The target was a cyanobacterial protein containing a DUF721 domain. Its binding site combined a helical surface, where nonpolar side chains lay among acidic ones, with neighbouring strands and loops. The binder was an antibody Fv, numbered here sequentially along each chain.

Target sequence: MSLDFTVDDLAVLEQYQIERLLSLFADTLPFCCLNHCKNQLTIHCSEPWIVDELLAQIDQLRCAVKVVMGVKKISIRFAQEEIYKTLTTPHPKKRLVKILH

Starting heavy-chain and light-chain variable domains: VH: QVQLVQSGAEVKKPGASVKVSCKASGYNFLLLVINWVRQAPGQGLEWIGWIIPVNDKQKYNEKFKGRVTMTRDTSISTAYMELSRLRSDDTAVYYCATELTIGGTEHYYWGQGTLVTVSS VL: DIQMTQSPSSLSASVGDRVTITCKASQNGKGTTAWFQQKPGKAPKALIYSNKYLASGVPSRFSGSGSGTDFTLTISSLQPEDFATYYCQQSYYGRLTFGQGTKLEIK

Backbone model:
Amino acid sequence: MSLDFTVDDLAVLEQYQIERLLSLFADTLPFCCLNHCKNQLTIHCSEPWIVDELLAQIDQLRCAVKVVMGVKKISIRFAQEEIYKTLTTPHPKKRLVKILH
Amino acid sequence: QVQLVQSGAEVKKPGASVKVSCKASGYNFLLLVINWVRQAPGQGLEWIGWIIPVNDKQKYNEKFKGRVTMTRDTSISTAYMELSRLRSDDTAVYYCATELTIGGTEHYYWGQGTLVTVSS
Amino acid sequence: DIQMTQSPSSLSASVGDRVTITCKASQNGKGTTAWFQQKPGKAPKALIYSNKYLASGVPSRFSGSGSGTDFTLTISSLQPEDFATYYCQQSYYGRLTFGQGTKLEIK
């Protein structure tokens, strides 16, 4: 049966996290394959228009990936090429605000 | 290996409805997009619509809007397509299909098809 | 909405011939074209995805090309088993559109 309950729990959690992300980005992510390895979420897009839509909402995507999975890096790929990568760190607007103070 | 297994052939009279099932195995059903495509005898492929099992979202070809309903039962990994007010020109083989992008490579999986015959 | 117009609708060719089938989209939807082969009584089989990449297990005599609105499928040396109907397909914001098909008959 389950000889390593912690490993099974992590696999179930990751499946739920991916399902949650697909629900949050229902016009794009269901047409992608999401792979999580270490601290990176890789999004394999099936079409270039999906890449465009994900990039148009990149700040929302970065936030959701951080909150839902706690992952620090996102790679967006199409046709076996990395099109874009980013960190899920907070928006750099914090630096500008600190400068004004 | 993803497999899509459909329900058996059906014979219907005009005005009736038909509900075709598509059971998925070999992959997490919630991560699929299930397309429905039909092919009348001697004719080409015609997209009917899709359903996204994770949130029950659908999109239909306008030609079928008002007559088609797509549903799913996530507990048995099964998608359904119901076509109502059948006409003789709805006689076709109905397929479910899905596309997966794995490692940058696209994989296509088709059900075996379900023949629906509408005869007066 | 995108319409996919395939040509020719049918053609006859001999074993060893080079065959080209074209597919034209009514507008550039930033989608890619897939090509499918279908033999009588069987479900379609993918040949090409993303305009030019071979699907798994597809012989190298098949190739795809094109971008924008004009796409082609080429069979470099026709074999007896290539007798089939061929379809192009594109996605536009989740909507699938198939070409009307090209029936390839062997002389």

All structures and binding effects described here were computed and would need to be confirmed by experiment.

In the starting model, heavy-chain CDR-H1 and CDR-H2 covered target I18, E19, L22, P30 and F31, while CDR-H3 reached target H44. The light chain met the target around E47–E53 and F78–Q80. Each variant was built on the baseline, the best design up to that point.

The predicted outcome of heavy-chain N28P+T105V was an improvement in engagement of the target. In CDR-H1, proline kept the asparagine's packing against target Q15 but gave up its hydrogen bond to target E19. In CDR-H3, valine only grazed target Q80, as threonine had, while the backbone of neighbouring G104 gained a hydrogen bond to target H44. The gain may have come from loop shape, although neither mutation was isolated. This variant became the baseline.

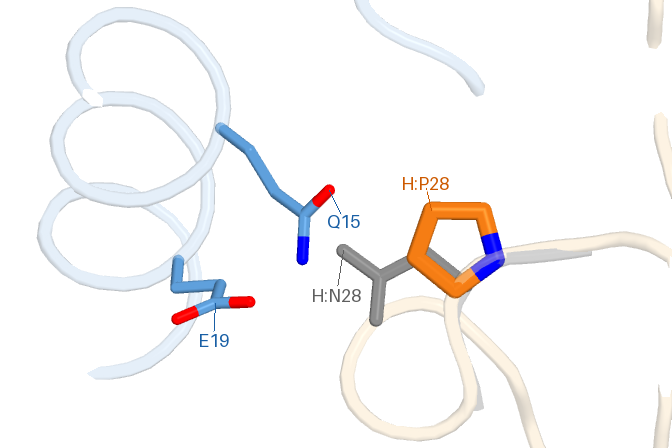
Heavy-chain N28P beside target Q15 and E19, with the old side chain gray, the new one orange and target residues blue, as in every close-up. In every panel, a dashed line is a polar contact in that particular model; the discussion ignores those that don't recur across predictions.

With heavy-chain N55F + light-chain G94L in place, the binder was predicted to fall far short of the baseline. N55 in CDR-H2 had lightly touched target A26, and G94 in CDR-L3 had skimmed target F31 and W49. Both replacements added bulk where there may have been little room, but the variant could not be placed reliably, so crowding remained a conjecture.

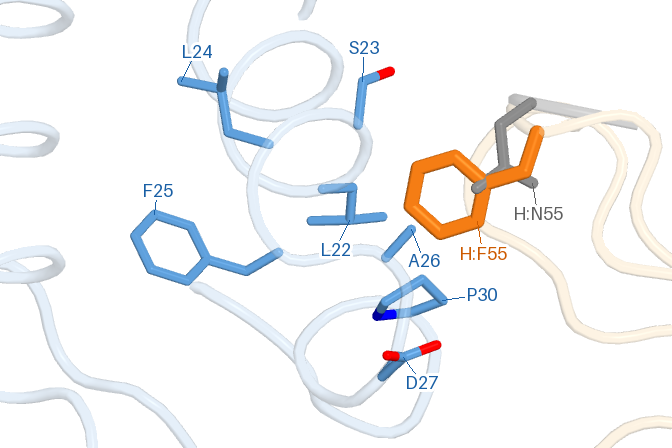
Heavy-chain N55F, laid onto the baseline pose, near target L22 through D27 and P30.

Binding was next modelled for heavy-chain N55W + light-chain K30F+T32K+G94F, which hurt it severely. No dependable pose emerged. In the baseline, CDR-L1 had used K30 for a salt bridge to target D52 and T32 for two hydrogen bonds to target E47. Phenylalanine could not form that salt bridge, and a long lysine was unlikely to reproduce threonine's short reach. Heavy-chain 55 and light-chain 94 had also been enlarged again, leaving several possible causes.

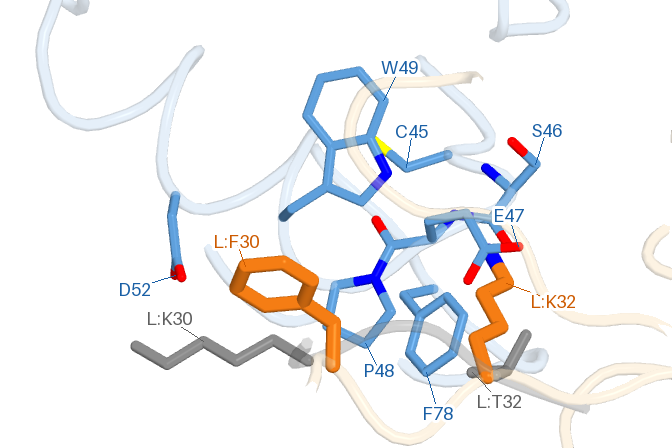
Light-chain T32K and K30F, laid onto the baseline pose, near target C45 through W49, D52 and F78.

For predicted binding, heavy-chain L30H+V54L was very harmful. Both original residues had packed against target E19, and V54 also against target L22. A rigid ring and a longer aliphatic chain may have fitted poorly against this helix, but the model settled on no trustworthy arrangement in which to check.

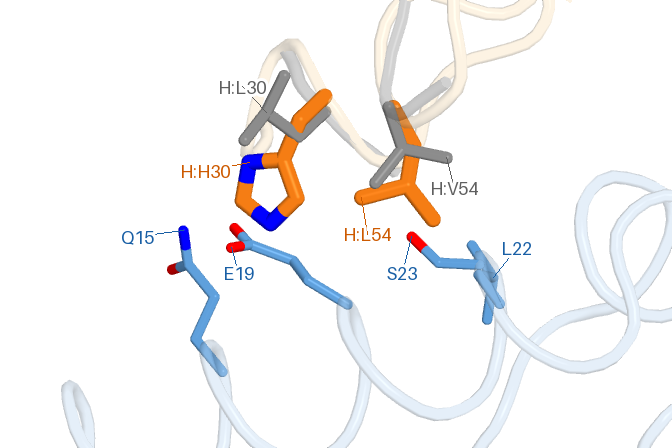
Heavy-chain V54L and L30H, laid onto the baseline pose, near target Q15, E19, L22 and S23.

Against light-chain G31E+G94A, the baseline was expected to be much the better binder. The variant's position on the target was uncertain. G31 had lain at the edge of target E47, so glutamate risked bringing like charges together. Alanine at 94 added only a methyl group, yet even that can matter where a loop needs glycine's backbone freedom.

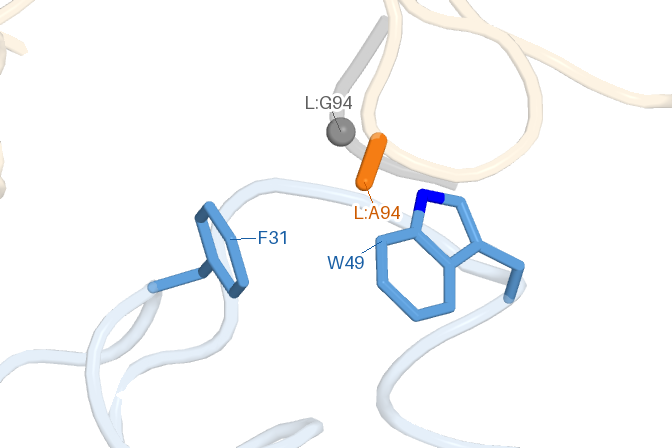
Light-chain G94A, laid onto the baseline pose, near target F31 and W49.

Placed in the baseline, heavy-chain L30I+I52S+G104N + light-chain Y53R shifted computed binding sharply for the worse. I52 had packed against target P30 and F31, whereas the small, polar serine only brushed P30. I30 still met target E19, but heavy-chain L31 and V54 lost that contact, and P28 left target Q15. N104 traded the hydrogen bond to target H44 for packing on Q80, and light-chain R53 made only glancing contact where tyrosine had rested on target A79. A new backbone hydrogen bond from light-chain S91 to target W49 apparently could not offset the thinner packing.

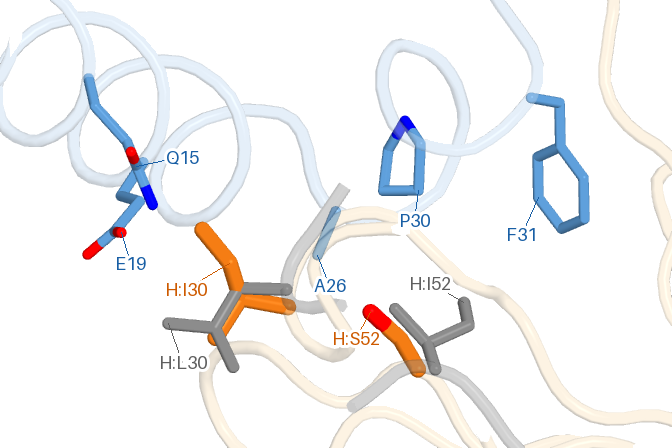
Heavy-chain L30I and I52S with target Q15, E19, A26, P30 and F31.

The modelled result of heavy-chain K57D+E99V+G104Y + light-chain G94E was a large loss. K57 had formed a salt bridge with target D27, which aspartate would tend to repel, and neither D57 nor Y104 held a steady contact. The antibody took a different pose, with heavy-chain V99 on target L100 and light-chain E94 on target I99. These contacts reflected a displaced binder and said little about what the original site preferred.

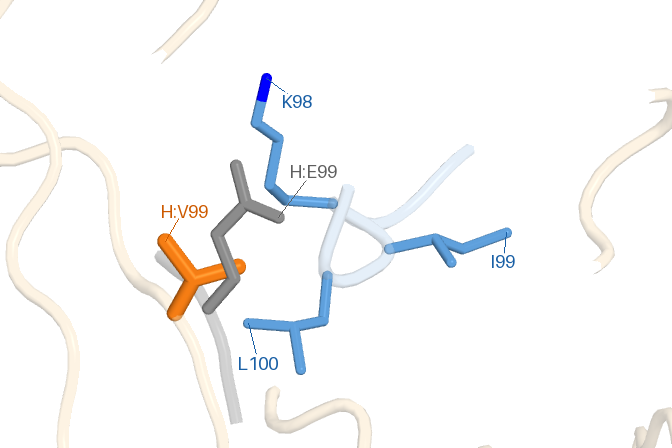
Heavy-chain E99V, with the old binder laid onto the new pose, near target K98, I99 and L100.

With heavy-chain V54P + light-chain Y53L, the binder appeared in the predictions to underperform the baseline by a wide margin. Proline kept target L22 and exchanged E19 for S23, while leucine added target Q80 to the A79 contact. Further contacts formed with target C33, E47 and Q80. However, heavy-chain V33 lost both target P30 and F31, and heavy-chain L31 lost target E19. Packing over the nonpolar patch may have been worth more than the scattered gains.

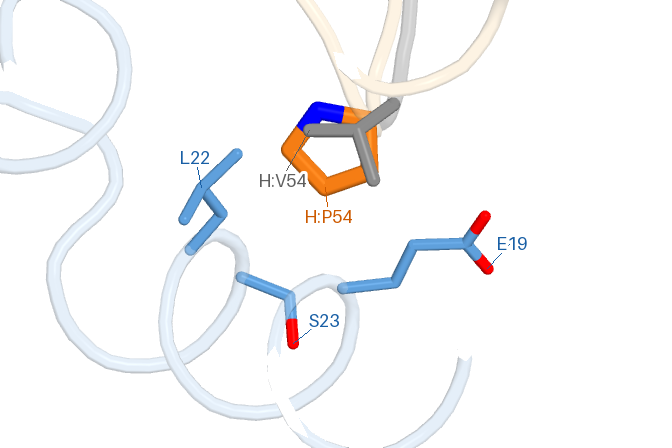
Heavy-chain V54P with target E19, L22 and S23.

Binding was estimated for heavy-chain T101I+G103D+V105T + light-chain S91N, which neither helped nor hurt appreciably. Isoleucine extended the target H44 contact to C33 and S46. Light-chain N91 packed against target E47 and made a backbone hydrogen bond to W49, both of which serine had only skirted. Meanwhile, heavy-chain D103 and T105 found no lasting partner, and G104 lost its bond to target H44. Gains and losses may have cancelled, and the baseline was kept.

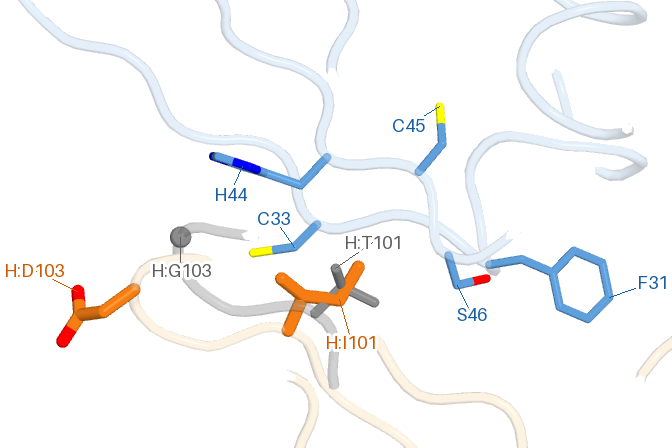
Heavy-chain T101I and G103D with target F31, C33, H44, C45 and S46.

Heavy-chain P28T + light-chain T32Q was strongly detrimental to predicted binding. T28 preserved the contact with target Q15. Q32 still packed against target P48 and F78 but lost both hydrogen bonds to E47, and the bond from heavy-chain G104 to target H44 also disappeared. Glutamine can form hydrogen bonds, but its polar group probably sat too far from the backbone to replace threonine's hydroxyl.

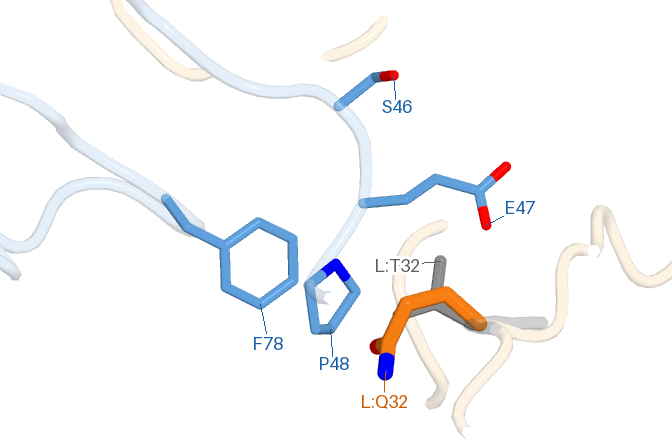
Light-chain T32Q with target S46, E47, P48 and F78.

Compared with heavy-chain T101V + light-chain Y93F, the baseline was again the better predicted binder. Each mutation removed a hydroxyl. V101 kept target H44 and added S46, while F93 kept target W49 and lost E53. Neither hydroxyl had made an identified hydrogen bond to the target, so these small contact changes did not clearly explain the loss.

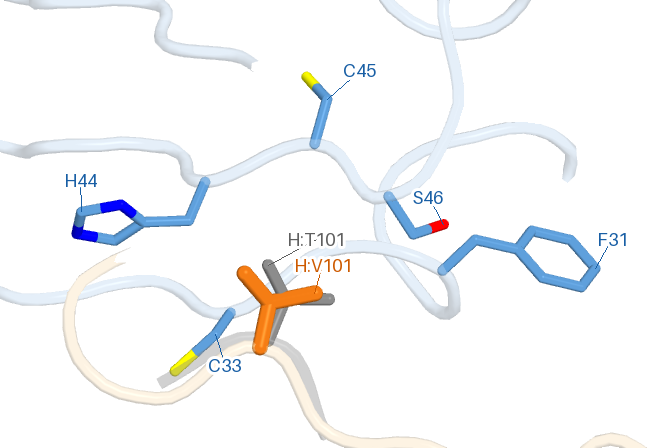
Heavy-chain T101V with target F31, C33, H44, C45 and S46.

Introducing heavy-chain L31K+V33L + light-chain Y53I+S91N moved modelled binding unfavorably. K31 kept target I18 but lost E19 despite their opposite charges. L33 still covered target P30 and F31, but heavy-chain I52 lost F31, perhaps displaced by the larger neighbour, and the G104 bond to target H44 was absent. On the light chain, I53 reached target A79 and Q80, and N91 repeated its contacts with target E47 and W49, without rescuing the variant.

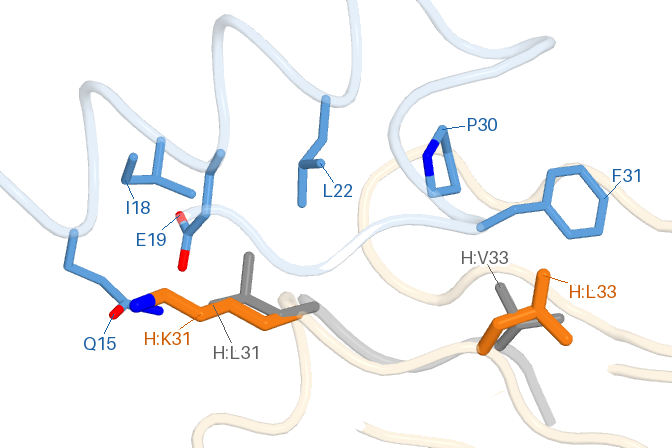
Heavy-chain L31K and V33L with target Q15, I18, E19, L22, P30 and F31.

The computed effect of heavy-chain K57I + light-chain Y93A was a steep decline, with no credible pose. Isoleucine removed the charge that had paired with target D27, and alanine removed the ring that had lain against target W49 and E53. Both variants lacking K57 had fared badly, which suggested a role for its salt bridge without proving one.

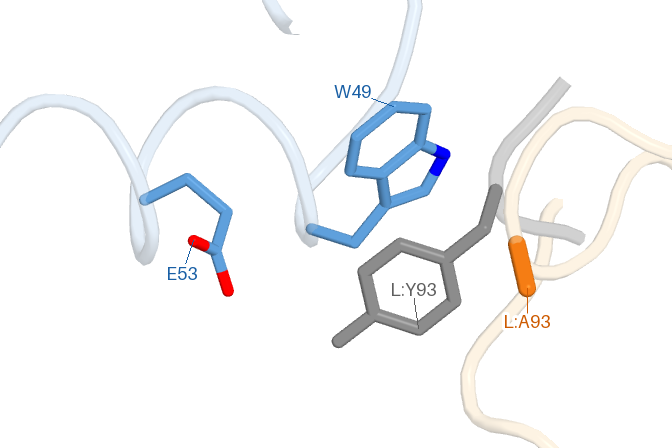
Light-chain Y93A, laid onto the baseline pose, near target W49 and E53.

With light-chain S91N+Y93K, the binder was predicted to outbind the baseline. N91 again packed against target E47 and made its backbone hydrogen bond to W49. K93 merely brushed target W49, and two other contacts lapsed: heavy-chain I52 with target F31, and light-chain Y49 with target Q80. The contacts alone therefore explained the gain poorly. Lysine may have suited the acidic surroundings, although no salt bridge appeared, and the aromatic ring at 93 was evidently dispensable in this setting. This variant became the baseline.

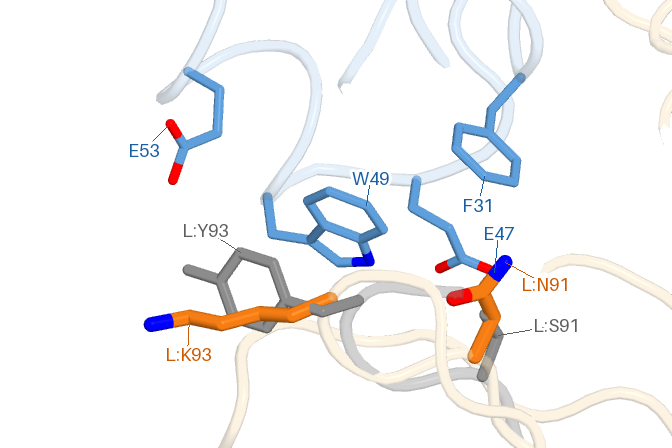
Light-chain S91N and Y93K with target F31, E47, W49 and E53.

Binding was calculated for heavy-chain L30N+N55V+G104D + light-chain Y53F, which helped it. N30 added a hydrogen bond to target E19 while keeping leucine's packing, and V55 settled against target S23 and A26, which asparagine had only grazed. D104 hydrogen-bonded to target H44, formed a salt bridge with R77 and packed against Q80. Its short acidic side chain plausibly suited this site better than the neutral asparagine or bulky tyrosine had. Light-chain F53 covered target A79 and Q80. The two contacts that had just lapsed returned, although heavy-chain V54 lost target L22 and S23. No single mutation could be credited, and all four were retained.

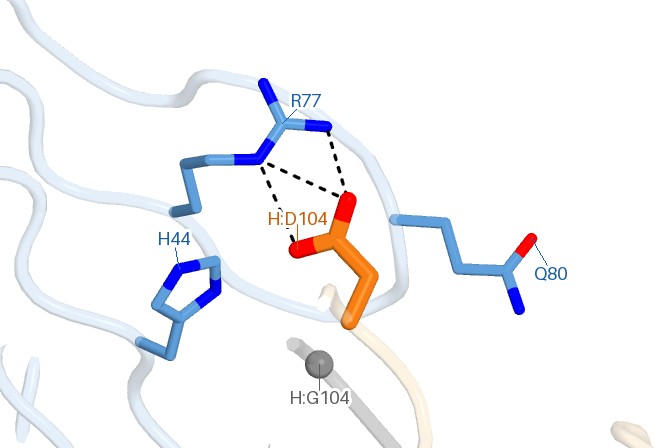
Heavy-chain G104D with target H44, R77 and Q80.

This variant was the best overall, with a confidently modelled interface and far better predicted binding than the starting antibody. It carried heavy-chain N28P+L30N+N55V+G104D+T105V and light-chain Y53F+S91N+Y93K.

Final sequence: VH: QVQLVQSGAEVKKPGASVKVSCKASGYPFNLLVINWVRQAPGQGLEWIGWIIPVVDKQKYNEKFKGRVTMTRDTSISTAYMELSRLRSDDTAVYYCATELTIGDVEHYYWGQGTLVTVSS VL: DIQMTQSPSSLSASVGDRVTITCKASQNGKGTTAWFQQKPGKAPKALIYSNKFLASGVPSRFSGSGSGTDFTLTISSLQPEDFATYYCQQNYKGRLTFGQGTKLEIK

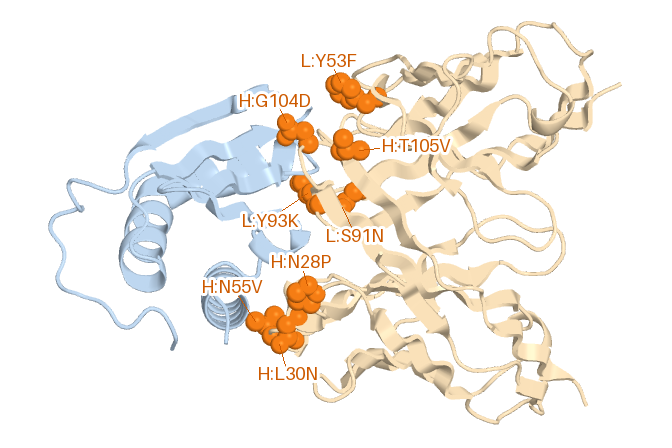
The whole final complex, with the target pale blue, the binder pale orange and side chains that differ from the start as orange spheres.

Because mutations were always combined, the preferences of this target remained inferences. The predictions favored a well-fitted nonpolar centre, with heavy-chain V33, W50 and I52 over the target's P30–F31 patch, L31 against target I18, and compact valines at heavy-chain 54 and 55. Around it they favored polar partners of the appropriate charge and reach: heavy-chain N30 for target E19, K57 for target D27 and D104 for target H44 and R77, together with light-chain K30 for target D52, T32 for target E47 and Y49 for target Q80. Light-chain N91 beside target E47 and W49, accompanied by K93, and F53 against target A79 and Q80 completed the preferred surface.

The predictions disfavored variants that replaced light-chain G94 or T32, put large aromatics at heavy-chain 55, removed the lysines facing target D27 and D52, or thinned the packing over both target P30 and F31. Extra contacts elsewhere did not make up for disturbing that central patch.